Mutating a nanobody against the immunity protein Imm1

The target is Imm1, the immunity protein of a predicted polymorphic toxin system from Actinokineospora auranticolor.

Target sequence: MPLLEEEFIAIDEIAQGVDLVAAVRELNDSGVKKPWAWVLASNWEELGEGEIRSSMMFGVNNDRGILAWRQGWEASVPTIGVGTEWTTVYLGGMYDSSAQPGSDVPIEIVYQAVEEYLATRERPTCVEWRRGEIAPRRR

Starting nanobody, numbered sequentially along the chain: EVQLQASGGGLVQAGGSLRLSCAASRSLSSFLEVGWYRQAPGKQRELVASINLFGMKKYPDSVKGRFAISRDNAENTVYLQMNSLKPEDTAVYYCNTLLSRRREFWGQGTQVTVSS

Folding the sequences together gives this model.
């Protein structure tokens, strides 16, 4: 499905009748050989002066997945998230990349969070959030 | 109106290293993605490395393990560390930012030449 091969998915651009969560679940239920990830927001248009984007990183790896939230400079991961190291994921299934510590959750949490975000355009409430890191600190 | 200033290219022997820098005129937090592309004569421009707003990095297989992208948010600067250079890495290297999925900005190219 071409939508799932994109790194950046815009909710506003998902075609009528397309169920993103169902498509991602179908992909994952077939048994993925590597972790897939995407970055999701209402839109990916250029920000105006003073505007702040909220976005979700999510991914699937069979019975586990990844979940993180961004709002401007503020990074968040679920309080139930595990992992102390940056882990490999594949953006749109193509480019190996890394996901931040604390982002690893049970797969059903990922599906639940994405469904809520699609419906509300707000940070999901199905988990509690804590401050996370955007990138490893060096300098 | 985003200005990108790339530097650090040059001539180097195979097996050598170079570090490219790209200074942006705006906070790196305003971009969806920043990165490096290269173009050799007669070839299409190709991704070399990128880092998105979540800190997720991308590398094609041809440079994986040899090149490393990093950023310094305080300096609004993105770096490309290139190690174990090969003649096949000879190209003009361009820094790029993605302000939206439809709007991107390119810096001037910097020549990297790897001699045997």
């Amino acid at each position: 499905m071409p939508l799932l091969e994109e790194e950046f998915i815009a909710i506003d651009e998902i075609a009528q009748g397309v169920d993103l969560v169902a498509a991602v679940r179908e992909l994952n239920d077939s048994g993925v050989k590597k972790p897939w990830a995407w970055v999701l927001a209402s839109n990916w248009e250029e920000l105006g002066e003073g505007e702040i984007r909220s976005s979700m990183m999510f991914g699937v790896n069979n019975d586990r997945g990844i979940l993180a939230w961004r709002q401007g400079w503020e990074a968040s991961v679920p309080t139930i998230g595990v992992g102390t190291e940056w882990t490999t994921v594949y953006l749109g299934g193509m480019y190996d990349s890394s996901a931040q510590p604390g982002s690893d959750v049970p797969i059903e949490i990922v599906y639940q969070a994405v469904e809520e975000y699609l419906a509300t355009r707000e940070r999901p409430t199905c988990v509690e959030w804590r401050r996370g890191e955007i990138a490893p600190r060096r300098r | 109106e985003v200005q990108l200033q790339a530097s650090g290219g040059g001539l180097v022997q195979a097996g050598g290293s170079l570090r490219l820098s790209c200074a942006a005129s705006r906070s790196l937090s305003s971009f969806l993605e920043v990165g490096w592309y290269r173009q050799a004569p007669g070839k299409q421009r190709e991704l070399v490395a990128s880092i998105n707003l979540f800190g997720m990095k991308k590398y094609p297989d041809s440079v994986k393990g040899r090149f490393a992208i990093s950023r310094d948010n305080a300096e609004n600067t993105v770096y490309l560390q290139m190690n174990s250079l090969k003649p096949e890495d000879t190209a003009v290297y361009y820094c790029n930012t993605l302000l939206s999925r439809r709007r991107e900005f390119w810096g001037q190219g910097t020549q990297v030449t790897v001699s045997s």

Every structure and binding outcome here is computed, not measured.

1. What does F54E do to the starting nanobody, our running best? F54, in CDR2, nestles among target V39, S55, M56, M57, A68, W69 and R70. The mutation is predicted to impair binding severely, and the mutant has no reliable pose. Burying a charge in this largely nonpolar pocket is probably costly, even with R70 nearby.

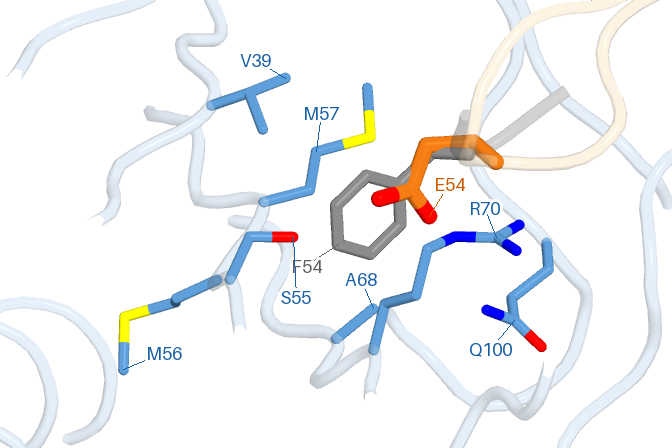
F54E near target V39, M57 and R70, with the old side chain gray, the new one orange and target residues blue. Each close-up shows one of several predicted models, with close polar atoms joined by dashes; some don't hold up in repeat predictions, and the text doesn't count them.

2. What about S29Y together with R101E? In CDR1, S29 touches target W73; in CDR3, R101 contacts target F8 and W44, hydrogen-bonds to the F8 backbone and forms a salt bridge with E13. Predicted binding is far weaker, with no trustworthy placement. Glutamate may be repelled by E13, or tyrosine may crowd W73; the pair cannot tell us which.

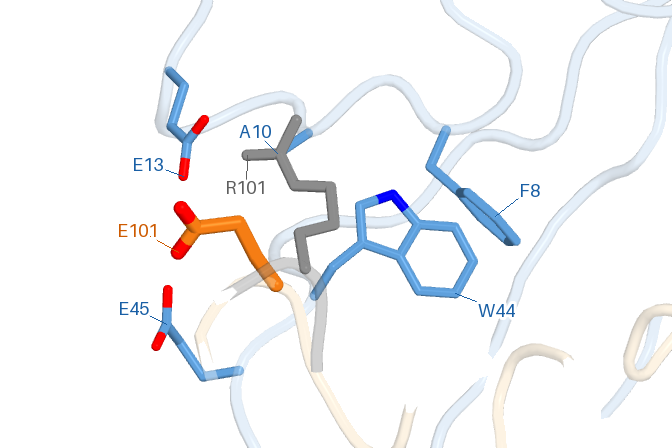
R101E, overlaid on the earlier design's pose, near target F8, E13 and W44.

3. Can F54G replace the ring that sits against target V39, M57 and W69 with no side chain at all? This is predicted to impair binding greatly, leaving the pose uncertain. Glycine adds no charge, so the likely problem is an empty pocket, perhaps with a floppier loop.

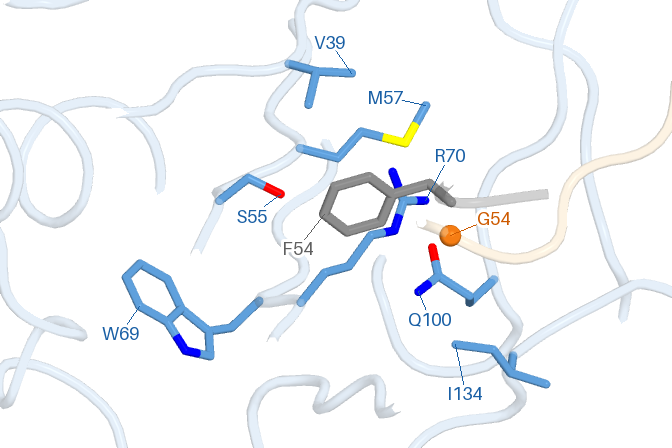
F54G near target V39, M57 and W69.

4. How does a mutant with L32Y and S100D fare? L32, in CDR1, lies against target F8 and W44, while S100, in CDR3, touches target E45 and E46. Modelled binding falls sharply, and no dependable pose emerges. Tyrosine could be too bulky and aspartate could repel the glutamates, but their effects are not separated.

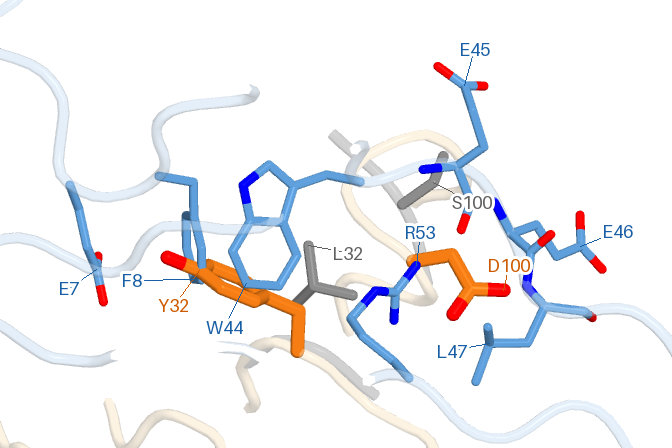
L32Y and S100D, overlaid on the earlier design's pose, near target F8, W44, E45 and E46.

5. Suppose CDR1 takes both S29W, where serine meets target W73, and L32E, where leucine meets target F8 and W44? The pair is predicted to impair binding heavily, and its placement is unresolved. Either an oversized ring at 29 or a charge against the aromatics at 32 might be responsible.

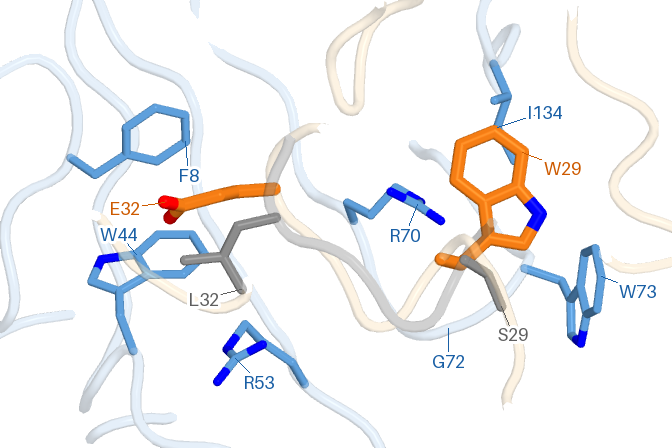
S29W and L32E near target F8, W44 and W73.

6. What follows from M56D, at a CDR2 methionine resting against target M57 and L91? The prediction is impaired binding, without a reliable pose. Short, charged aspartate is probably a poor substitute for a flexible, greasy chain between nonpolar neighbours.

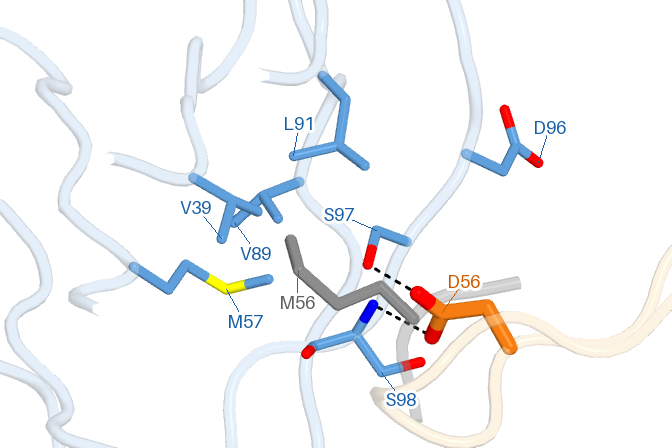
M56D near target M57, L91 and D96.

7. How do L53D and F54M work together? In CDR2, L53 touches target W44, and F54 fills the pocket around target V39 and M57. They are predicted to impair binding drastically, and the docking is uncertain. Methionine keeps the nonpolar character but lacks the flat ring, while aspartate gives up a greasy contact; either could matter.

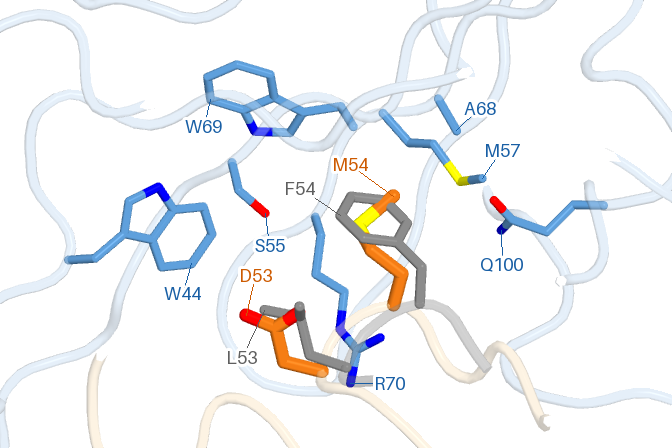
L53D and F54M near target W44, M57 and R70.

8. What does L32D do alone, replacing the leucine beside target F8 and W44? Computed binding is much weaker, with no settled pose. This mutant isolates position 32, and suggests that the target's aromatic patch tolerates an acid poorly.

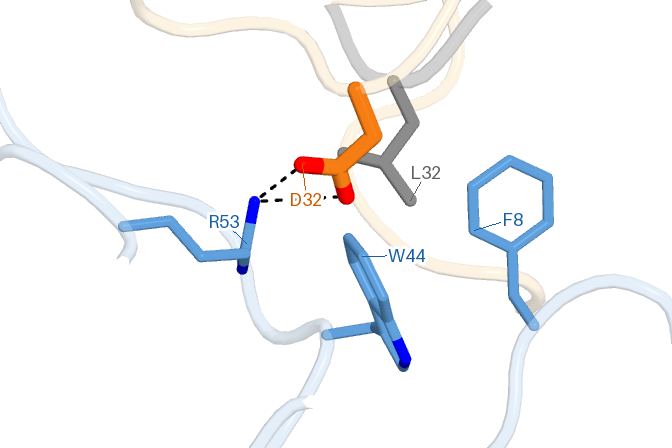
L32D near target F8, W44 and R53.

9. And L99E, at a CDR3 leucine that leans on target E46? It is predicted to impair binding substantially, and the nanobody cannot be placed reliably. Repulsion between the glutamates is a plausible cause, though leucine may also help shape its own loop.

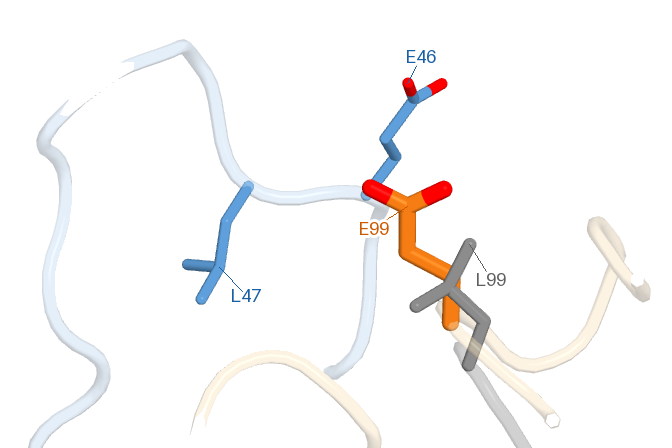
L99E near target E46 and L47.

10. Does S100E suit the spot where serine touches target E45 and E46? A large loss of binding is predicted, with the pose left in doubt. Another negative charge is probably unwelcome at this acidic loop, which also fits the earlier mutant containing S100D.

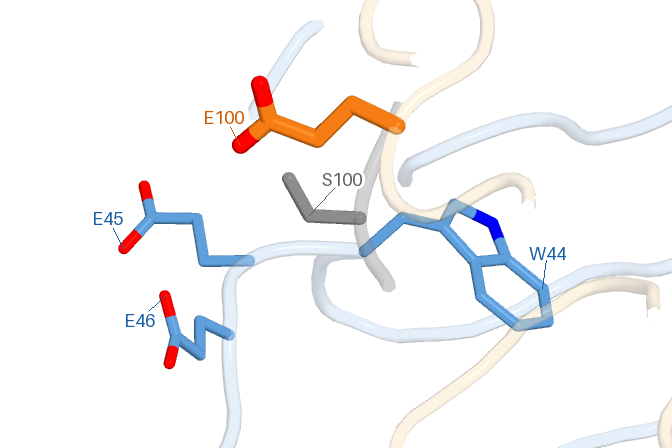
S100E near target W44, E45 and E46.

11. What if F54L is paired with G55Q? F54 occupies the pocket by target V39 and M57, while its neighbour G55 only grazes target W86, S98, I134 and A135. The mutant is predicted to impair binding and has no firm pose, though it suffers less than the earlier F54 mutants. Leucine may partly fill the pocket, but glutamine's contribution is unknown.

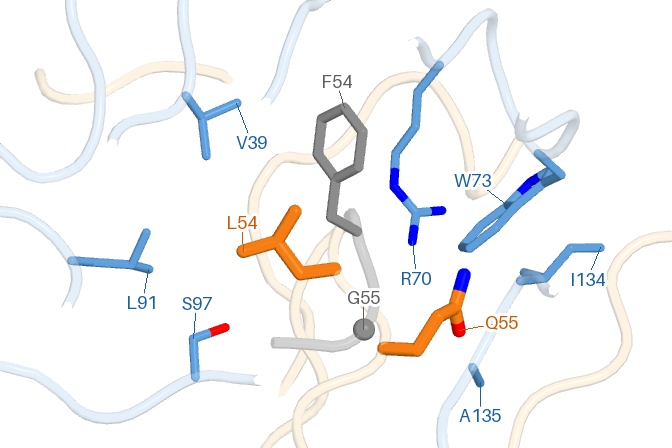
F54L and G55Q near target V39, R70, I134 and A135.

12. What comes of R103L, where a CDR3 arginine lies against target E46 and forms a salt bridge with it? Predicted binding weakens, and no convincing arrangement is found. Losing a positive charge beside the target's acidic loop is the likely reason.

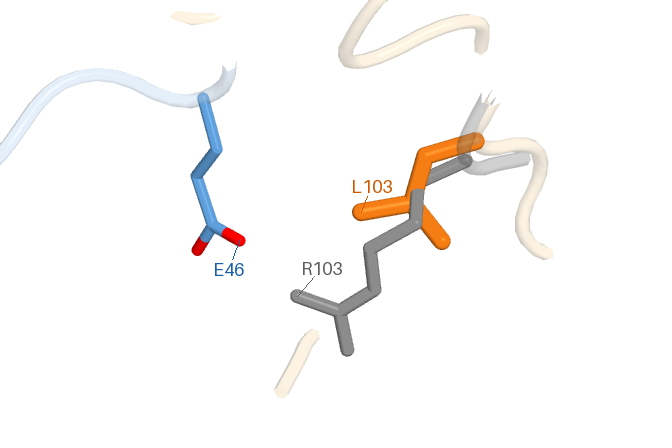
R103L near target E46.

13. How about S100G, which removes the small side chain next to target E45 and E46? This is predicted to impair binding, less than S100E, and the pose is again unclear. Since no charge is added, serine may contribute through its hydroxyl or by keeping the loop less flexible.

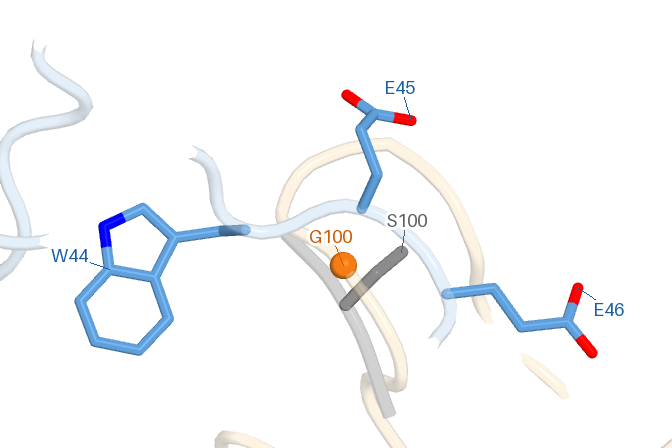
S100G near target W44, E45 and E46.

14. What happens with R101P, replacing the arginine that engages target F8, W44 and E13? It is predicted to improve binding, and this mutant becomes the running best. P101 touches only W44, and binder M56 gains contact with target S98, while binder S100 and R103 lose theirs with E46. The contacts alone do not explain the gain; proline may stiffen CDR3 in a suitable shape. The arginine's salt bridge appears dispensable, so its loss alone is unlikely to explain mutant 2.

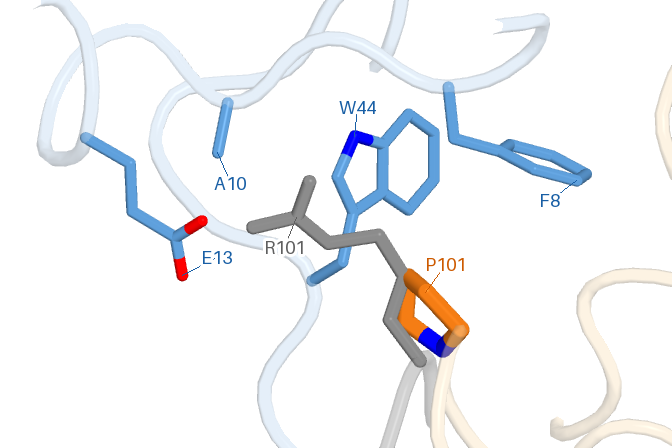
R101P near target F8, A10, E13 and W44.

15. With R101P in place, what do E33S and K57E do? E33, in CDR1, sits close to the like-charged target E7, and K57, in CDR2, makes a backbone hydrogen bond to target S97. Together they are predicted to improve binding greatly, and both join the running best. S33 now touches target F8, while E57 keeps the backbone bond, rests against target R137 and forms a salt bridge with R139. Elsewhere, binder N52 reaches F8, L53 moves from W44 to R70, and L99 trades E46 for a backbone hydrogen bond to R53; binder R26 loses a salt bridge with E46. Relieved repulsion and a new charge pair may both help, but neither mutation was tried alone.

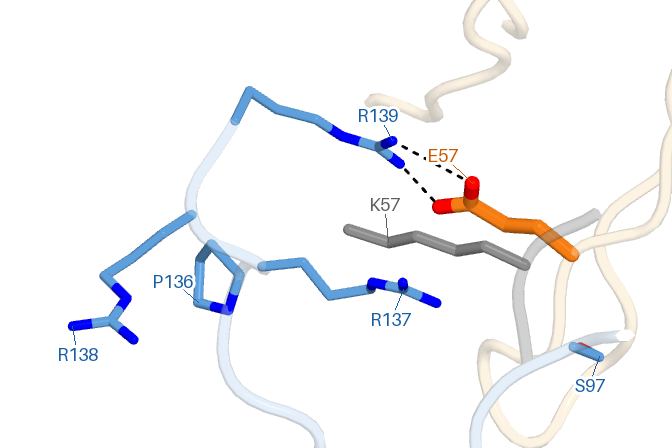
K57E near target S97, R137 and R139.

The overall best carries E33S, K57E and R101P, has a confidently modelled interface and is predicted to bind far better than the start.

Final sequence: EVQLQASGGGLVQAGGSLRLSCAASRSLSSFLSVGWYRQAPGKQRELVASINLFGMEKYPDSVKGRFAISRDNAENTVYLQMNSLKPEDTAVYYCNTLLSPRREFWGQGTQVTVSS

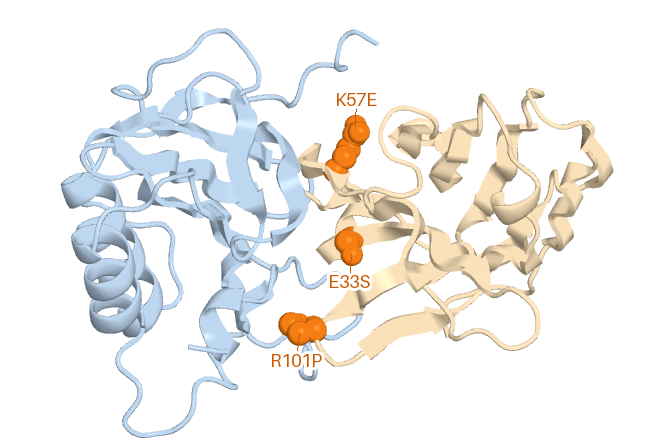
The whole final complex, with the target pale blue, the binder pale orange and side chains that differ from the start as orange spheres.

What does this target want from a binder? The predictions favor a nonpolar core: phenylalanine at 54 in the pocket around target V39, M57 and W69, methionine at 56 against M57 and L91, and leucine at 32 against F8. Acids at these binder positions are disfavored, as is glycine at 54. The best model also retains binder S29 against target W73, and salt bridges from binder K58 to target E7 and from K64 to D96.

Around that core, the predictions favor charges matched to their surroundings. CDR3 faces acidic residues, with binder S100 hydrogen-bonding to target E45, R102 pairing with E13 and R103 with E45. Keep leucine at 99, serine at 100 and arginine at 103, and avoid acids at 99 and 100. Proline is favored at 101, where it ends up against target A10. Finally, a small neutral residue at 33, near target E7 and F8, and an acid at 57, facing target R137 and R139, are favored as a pair.